# Substitutions in a minibinder against a bacterial pentapeptide repeat-containing protein

The target is a bacterial pentapeptide repeat-containing protein: MKKDIISKWSSNQYLESISKYINSIVNNDPHIVGADLSGIIIGPDAFIDELKSKNLYKSRIINSNLSYAKISGSMCDSSLIKVNLTKSNLDRCVMLDCSIVDCDFSYAKLVVIMNDTLCENTNFSGAKIGAGSLGIEYGGRRVKFINCDFTNTLFNRVEFRASKFMNCNFSGSKFINCDLRGIKIEGGIKPLETQFEKMDVPIWIYP

The starting binder, our first template, is: MSKFEIILELFEKVVELAEKNKGNKPIEASADKLDDKLAEYLRAAKDVSVEELKELILEVDELIEEVKK

Predicted starting complex, target first:
């Protein structure tokens, strides 16, 4: 994490400027609009004591910077629009039925359960979507990805059963030991046969 | 341990059981159904009653016993 991101959290002026957003999380009604919360930690590892027991359940986050954030726990039923989540760490984060639009998860680490979520116009370039420290199969069923960038994304030991990828870019991505039963990929740049390891190459890869 | 964490650990256990028993269609089907149920309870975990939580734990225990057969 960058030094200036870390040091701002020791500034009283900064803390006052974002206090209403911290309070919204503490009050179990997370609403974050136009805020720089880069480097925030929400969950047990939080450096703000009041956030150790909190999460982003039913959050509304708009036009905000959560780059380098570490988030765990529930993020279910949340709406994220134009959120910078670059190099963030979503660790055992449960994000069922979310709406994620115009967001940036580039180079993020995602250990998530994201069933029934919609992602639209969202950047996952260089992200690692995987099994985390427990080594079990996370991911998401019935997820819809529309116009998403998966360039150089690593999918490691995850499931996306019955999920749909429409107009997505998989250039340089890699799938290692994934469960992709029932997925559909329409348009965009499809994965090549060489992008699959330790698993059967899905039959739809062959035109 | 919160209700959310308990239900999440149950979900993670069921995922693990299904992964270790790939190819066993009855076990996979039971795990898939239970995982979908557990995911729905994760959505509003704080509203889950103690009785419902006990029932979820029993359902996971039943799956564990099915795997042992």
């Amino acid at each position: 994490m960058k030094k200036d991101i870390i040091s701002k959290w020791s500034s009283n002026q900064y803390l006052e400027s974002i206090s209403k957003y911290i309070n919204s999380i503490v009050n179990n009604d997370p609403h974050i609009v136009g805020a720089d919360l880069s480097g925030i930690i929400i969950g047990p590892d939080a450096f703000i004591d009041e956030l150790k027991s909190k999460n982003l359940y039913k959050s509304r986050i708009i036009n905000s910077n959560l780059s380098y954030a570490k988030i765990s726990g529930s993020m279910c039923d949340s709406s994220l629009i134009k959120v910078n989540l670059t190099k963030s760490n979503l660790d055992r984060c449960v994000m069922l039925d979310c709406s994620i639009v115009d967001c940036d998860f580039s180079y993020a680490k995602l250990v998530v359960i994201m069933n029934d979520t919609l992602c639209e116009n969202t950047n996952f370039s260089g992200a690692k979507i995987g099994a985390g420290s427990l080594g079990i199969e996370y991911g998401g069923r019935r997820v819809k990805f529309i116009n998403c960038d998966f360039t150089n994304t690593l999918f490691n030991r995850v499931e996306f059963r019955a999920s749909k990828f429409m107009n997505c870019n998989f250039s340089g991505s890699k799938f290692i030991n994934c469960d992709l039963r029932g997925i559909k990929i329409e348009g965009g740049i499809k994965p090549l046969e060489t992008q699959f390891e330790k698993m059967d190459v899905p039959i739809w890869i062959y035109p | 341990m919160s209700k959310f964490e308990i239900i999440l650990e149950l979900f993670e256990k069921v995922v693990e059981l299904a992964e270790k028993n790939k190819g066993n269609k009855p076990i996979e089907a039971s795990a898939d159904k239970l995982d979908d149920k557990l995911a729905e309870y994760l959505r509003a975990a704080k509203d889950v009653s103690v009785e419902e939580l006990k029932e979820l734990i029993l359902e996971v225990d039943e799956l564990i016993e099915e795997v042992k057969k």

All structures and binding effects here are computed rather than measured, so they may be mistaken.

## p.Leu8Gly + p.Asp35Thr

Problem: Binder Leu8, in helix 1, rests against target Arg92, while Asp35, in helix 2, pairs with target Arg141. What happens with glycine and threonine in their places?

Solution: Affinity is expected to fall sharply, and no reliable binding arrangement emerges. Lost packing, a more flexible helix or the missing charge could each contribute.

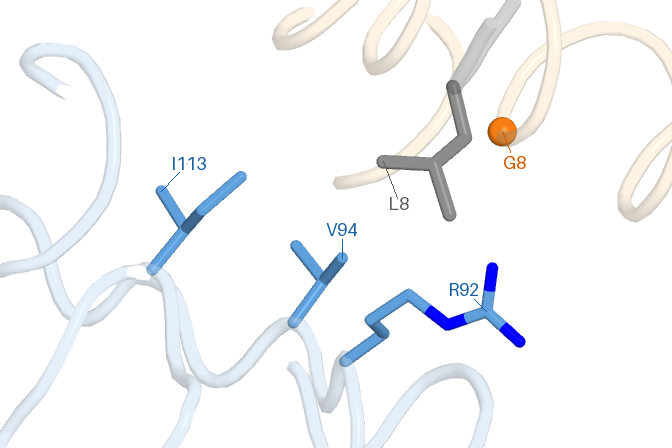
Binder p.Leu8Gly, with the old side chain gray, the new residue orange, and target Arg92, Val94 and Ile113 blue. These views use one predicted model apiece and draw its polar contacts as dashes; the discussion ignores those that don't recur across predictions.

## p.Asp36Gln

Problem: Binder Asp36, in helix 2, forms salt bridges with target Arg141 and Arg142. Can glutamine stand in?

Solution: This substitution is expected to reduce affinity greatly, leaving the binder's placement uncertain. Glutamine can hydrogen-bond, but these arginines probably need a negative partner.

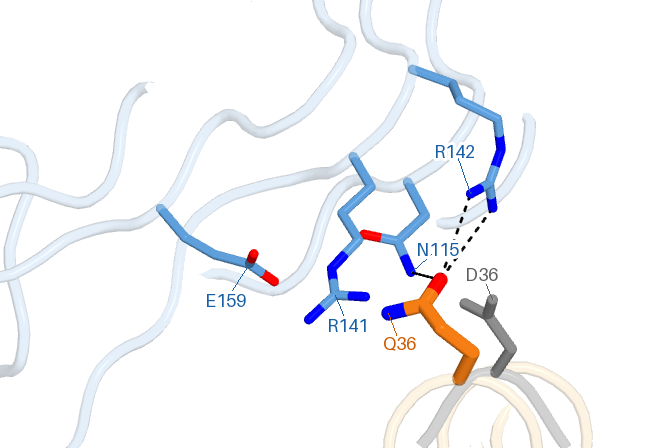
Binder p.Asp36Gln beside target Arg141 and Arg142.

## p.Glu12Tyr

Problem: In helix 1, binder Glu12 pairs with target Arg92, lies against Ile136 and Tyr138, and hydrogen-bonds to the latter. How does tyrosine fare?

Solution: A large loss of affinity is predicted, with no dependable model of the complex. A neutral ring cannot keep the salt bridge and may crowd the site.

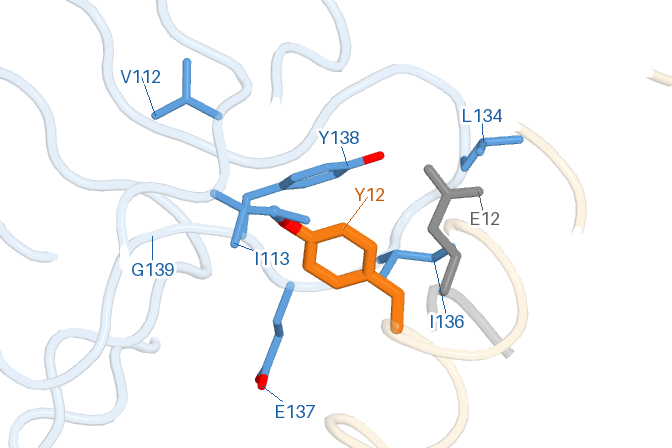
Binder p.Glu12Tyr near target Ile136, Glu137 and Tyr138.

## p.Glu12Trp + p.Glu28Phe

Problem: Now binder Glu12, the partner of target Arg92, becomes tryptophan. Glu28 in helix 2, which grazes target Arg181, becomes phenylalanine. What follows?

Solution: The pair is expected to reduce affinity severely, and the docking is unresolved. Losing Glu12 is a plausible cause, though Phe28 may contribute.

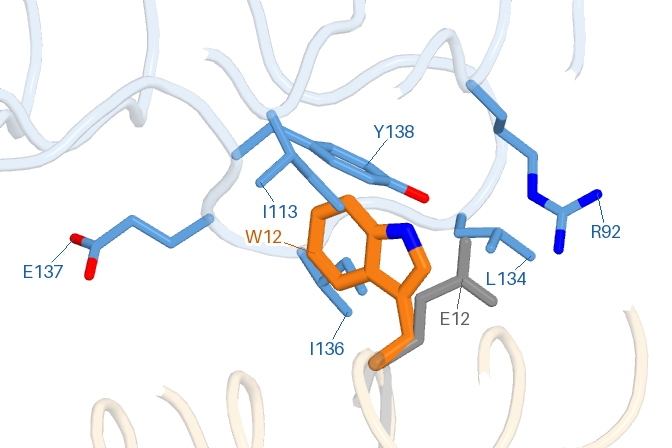
Binder p.Glu12Trp on the template's pose, near target Arg92, Ile136 and Tyr138.

## p.Phe11Tyr

Problem: Binder Phe11, in helix 1, sits against target Ile113. What does adding a hydroxyl do?

Solution: It is expected to enhance affinity, and this mutant becomes the template. Tyr11 keeps the packing and hydrogen-bonds to the backbone of target Tyr138, a likely source of the gain. Nearby, binder Leu8 reaches target Tyr138, while binder Glu19 loses its salt bridge to target Arg157.

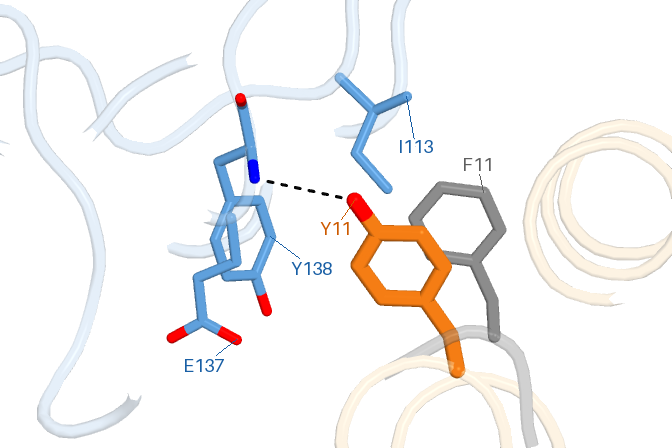
Binder p.Phe11Tyr with target Ile113, Glu137 and Tyr138.

## p.Phe4Asn + p.Leu8Asp

Problem: In helix 1, binder Phe4 covers target Gly73, Ser74 and Val94, and binder Leu8 meets target Arg92 and Tyr138. Do small polar residues suit these positions?

Solution: Predicted affinity drops steeply, and no convincing fit appears. Removing hydrophobic surface probably costs more than aspartate could gain near an arginine, but the two effects cannot be separated.

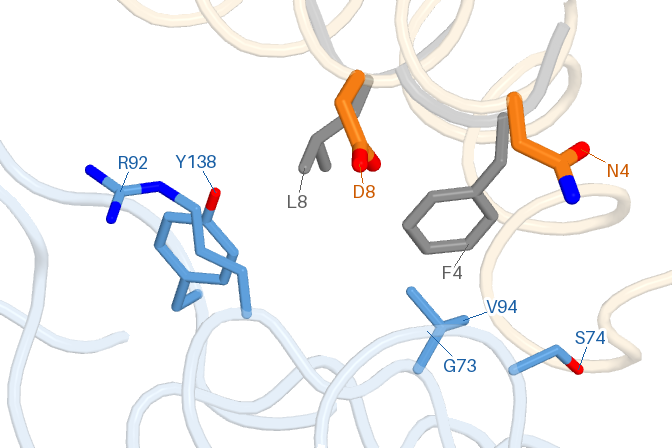
Binder p.Phe4Asn + p.Leu8Asp on the template's pose, near target Gly73, Ser74, Arg92 and Val94.

## p.Ala39Glu + p.Arg43Asp

Problem: In helix 2, binder Ala39 skims target Val94, Leu96, Ile113 and Asn115. Binder Arg43 forms salt bridges with target Asp77 and Asp97, alongside packing and a backbone hydrogen bond. What if both turn acidic?

Solution: Much weaker binding is expected, with no trustworthy pose. Asp43 would face like charges and Glu39 a largely nonpolar patch, so either could be responsible.

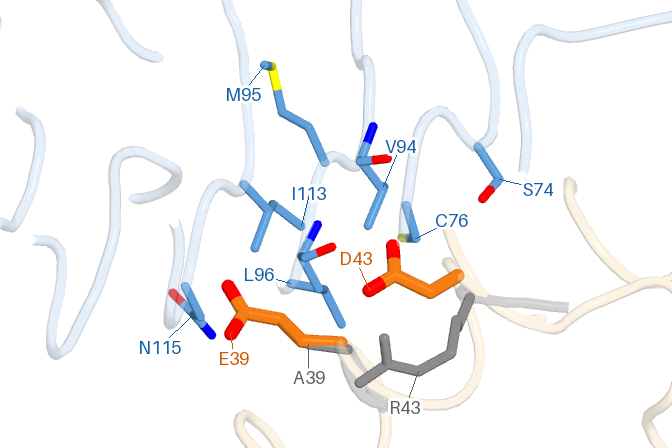
Binder p.Ala39Glu + p.Arg43Asp on the template's pose, near target Cys76, Val94 and Leu96.

## p.Glu12Gln + p.Leu42Phe

Problem: Binder Glu12 pairs with target Arg92 but also lies near target Glu137. Binder Leu42, in helix 2, touches target Val94. What comes of neutralizing one and enlarging the other?

Solution: Together they are expected to reduce affinity greatly, and the geometry becomes uncertain. A need for charge at position 12 fits the earlier mutants, although Phe42 may also be too bulky.

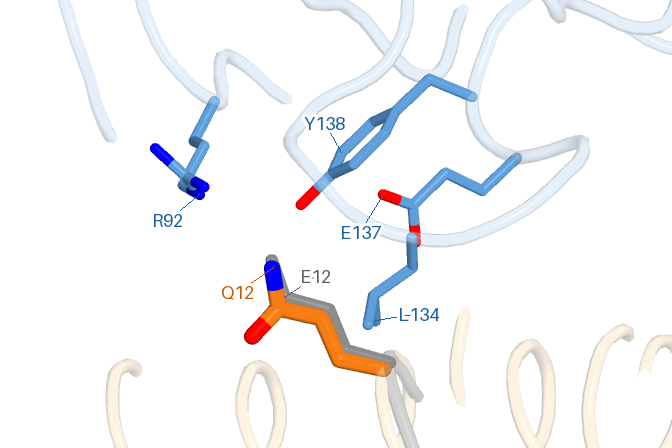
Binder p.Glu12Gln on the template's pose, near target Arg92, Glu137 and Tyr138.

## p.Tyr11His + p.Asp32Gln

Problem: Binder Tyr11 contacts target Ile113 and Tyr138, while binder Asp32, in helix 2, bridges target Arg141 and Arg161. Can histidine and glutamine fill these roles?

Solution: The prediction is a major loss of affinity, without a credible complex. The smaller ring may pack less well, the neutral amide may cost the salt bridges, or both.

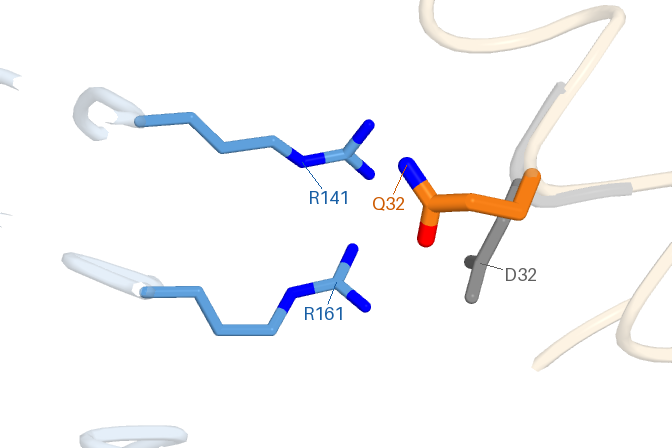
Binder p.Asp32Gln on the template's pose, near target Arg141 and Arg161.

## p.Asp32Glu + p.Ala44Lys

Problem: Binder Asp32, paired with target Arg141 and Arg161, lengthens to glutamate. Binder Ala44, in helix 2 against target Tyr57, becomes lysine. Which way does binding move?

Solution: Enhanced affinity is expected, and both substitutions join the template. Glu32 keeps the salt bridge to Arg161 and meets Arg141 through a backbone hydrogen bond. Lys44 finds no lasting partner, and binder Leu8 leaves target Arg92 and Tyr138. The longer acid may fit better, but neither substitution can be credited alone.

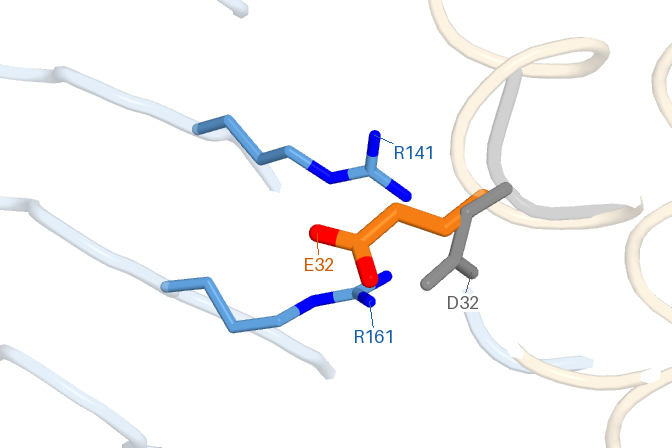
Binder p.Asp32Glu with target Arg141 and Arg161.

## p.Lys22Ile

Problem: Binder Lys22, in a loop, only brushes target Asn177. Does isoleucine make a difference?

Solution: It is expected to reduce affinity. Ile22 makes no persistent contact, though binder Val15 gains packing against target Ile136. The lost charge may matter, since Lys22 pairs with target Glu137 in the starting model.

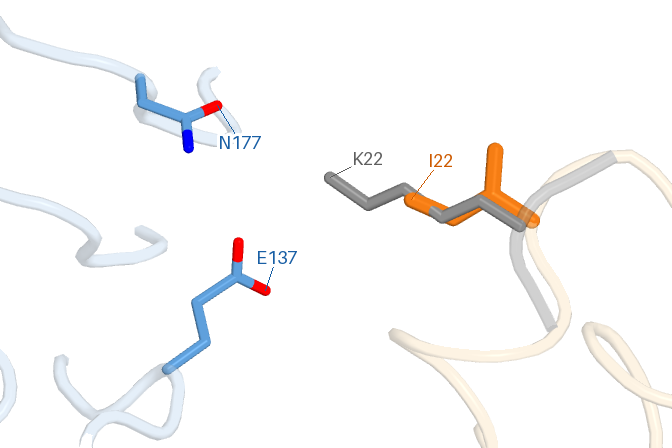
Binder p.Lys22Ile near target Glu137 and Asn177.

## p.Leu8Ile

Problem: Binder Leu8 now leans on target Val94. Is its isomer interchangeable with it?

Solution: Affinity is predicted to be far lower. Ile8 touches target Val94 and Ile113, but the binder sits differently. Branching closer to the backbone may disturb the fit of helix 1.

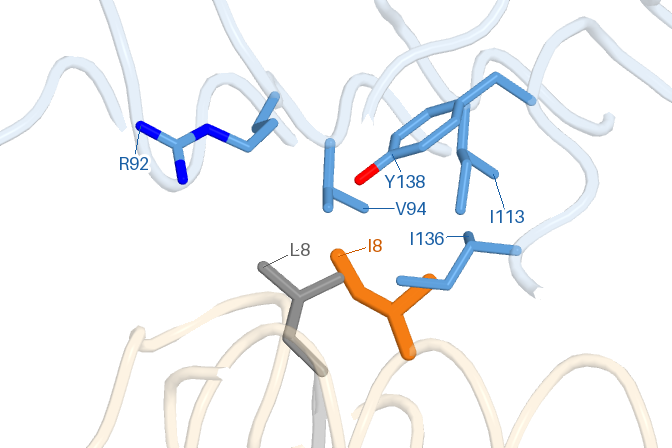
Binder p.Leu8Ile among target Arg92, Val94 and Ile113.

## p.Leu8Gln

Problem: What if binder Leu8, still against target Val94, becomes glutamine?

Solution: This mutant is expected to lose much of its affinity, and its position on the target is unclear. A polar amide probably replaces leucine's hydrophobic shape poorly.

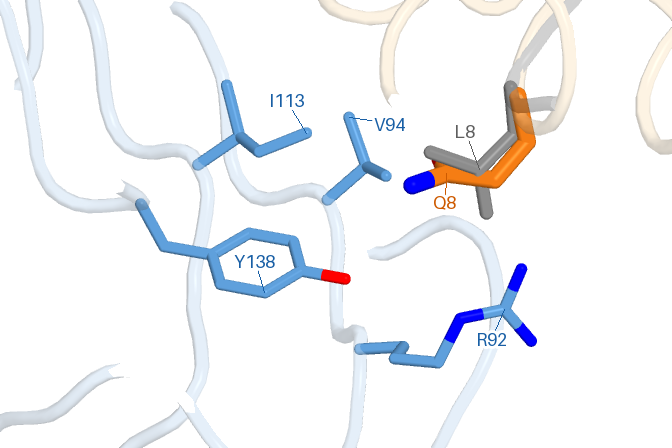
Binder p.Leu8Gln on the template's pose, near target Arg92, Val94 and Ile113.

## p.Phe4Arg

Problem: Binder Phe4 lies across target Gly73, Ser74 and Val94. Can arginine, with its flat tip, do likewise?

Solution: Arginine is expected to reduce affinity drastically, and no pose is well supported. This uncharged patch likely offers little to offset burying a charge.

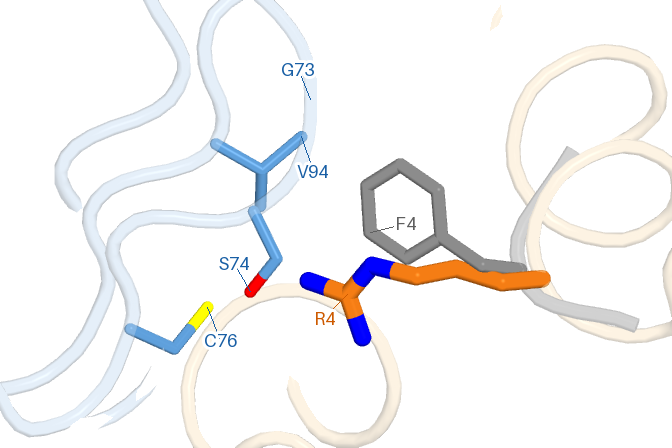
Binder p.Phe4Arg on the template's pose, near target Gly73, Ser74 and Val94.

## p.Phe4Leu

Problem: How does leucine, which is hydrophobic, compare with binder Phe4 on that same patch?

Solution: Computed affinity is again much reduced, and the binding mode is uncertain. The surface around target Gly73 seems to need a broad, flat ring as well as hydrophobicity.

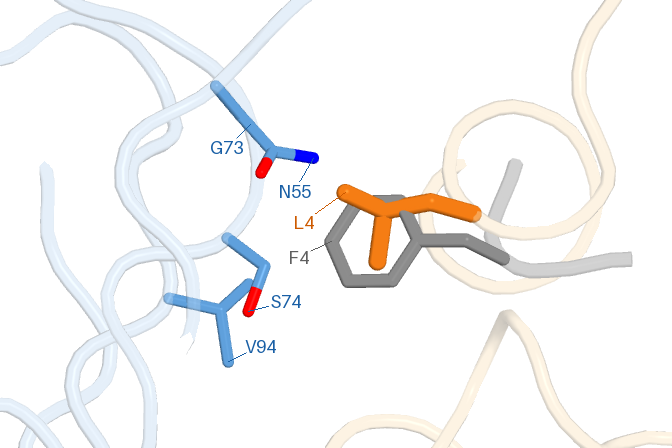
Binder p.Phe4Leu with target Gly73, Ser74 and Val94.

## p.Glu19Lys

Problem: Binder Glu19, in helix 1, pairs with target Arg157 and touches Ile136 and Glu137, hydrogen-bonding to the latter's backbone despite their like charges. What does reversing its charge do?

Solution: The reversal is expected to reduce affinity. Lys19 makes only glancing contact with target Glu137 and Asn177. Losing the hold on Arg157 probably outweighs any relief from repulsion.

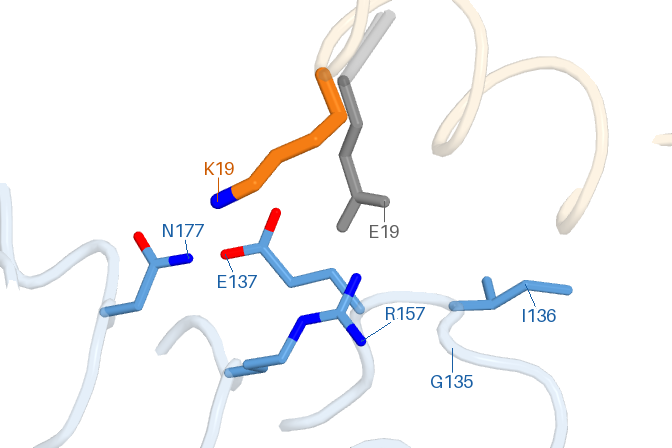
Binder p.Glu19Lys near target Glu137, Arg157 and Asn177.

## p.Lys22Met

Problem: Methionine resembles lysine in shape but is uncharged. Can it replace binder Lys22, at the edge of target Asn177?

Solution: A large reduction in affinity is expected. Met22 has no stable partner. Despite new contacts elsewhere, binder Glu12 loses its salt bridge to target Arg92, and binder Glu19 its grip on target Glu137. Those losses may matter, but the contacts at position 22 do not explain why methionine fares worse than isoleucine.

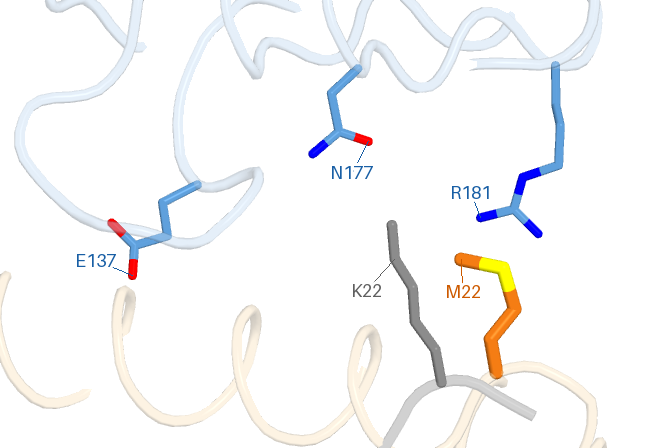
Binder p.Lys22Met near target Glu137, Asn177 and Arg181.

## p.Glu19Tyr

Problem: Binder Glu19 is attracted to target Arg157 and repelled by target Glu137. How does a neutral aromatic residue do here?

Solution: Tyrosine is expected to enhance affinity and enters the template. Tyr19 lies against Arg157 and hydrogen-bonds to target Asn177, while binder Asp35 gains a salt bridge to target Arg161. Unlike lysine, tyrosine appears to relieve the repulsion while staying in touch with Arg157.

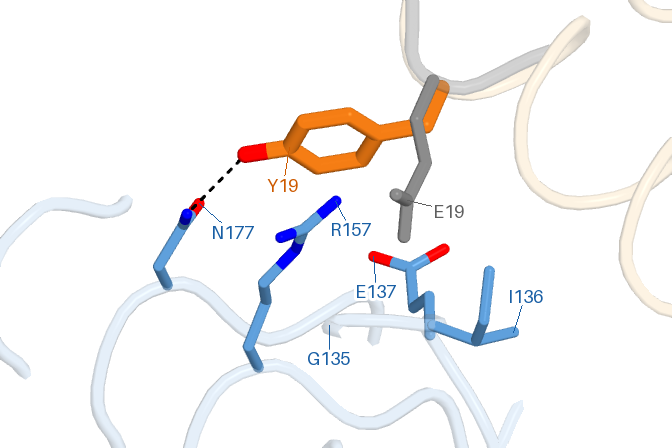
Binder p.Glu19Tyr with target Glu137, Arg157 and Asn177.

## What the predictions favor

The best design carries p.Phe11Tyr + p.Glu19Tyr + p.Asp32Glu + p.Ala44Lys and is expected to bind far more strongly than the start: MSKFEIILELYEKVVELAYKNKGNKPIEASAEKLDDKLAEYLRKAKDVSVEELKELILEVDELIEEVKK

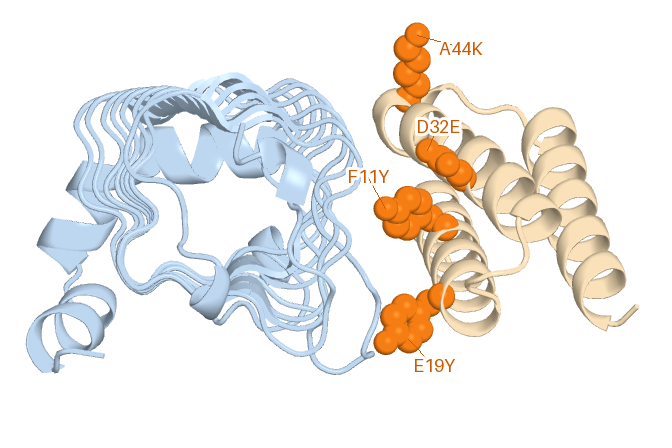
The final complex, with the target pale blue, the binder pale orange and the substituted side chains as orange spheres.

On binder helix 1, the predictions favor an aromatic ring at position 4, leucine's particular shape at 8, and glutamate at 12 facing target Arg92. Tyrosine suits positions 11 and 19, against target Ile113 and Arg157, although the Tyr11 hydrogen bond is absent from the final model. The binder's loop does best with Lys22, which pairs with target Glu137 in that model.

On helix 2, they favor complementary charges: acids at 32, 35 and 36 facing target Arg141, Arg142 and Arg161, and arginine at 43 facing target Asp77 and Asp97. Of these, only position 36 is tested alone.

The substitutions to avoid, by these predictions, are those that neutralize or reverse these charges, put polar residues at 4 or 8, or reshape the side chains there, even with another hydrophobic residue.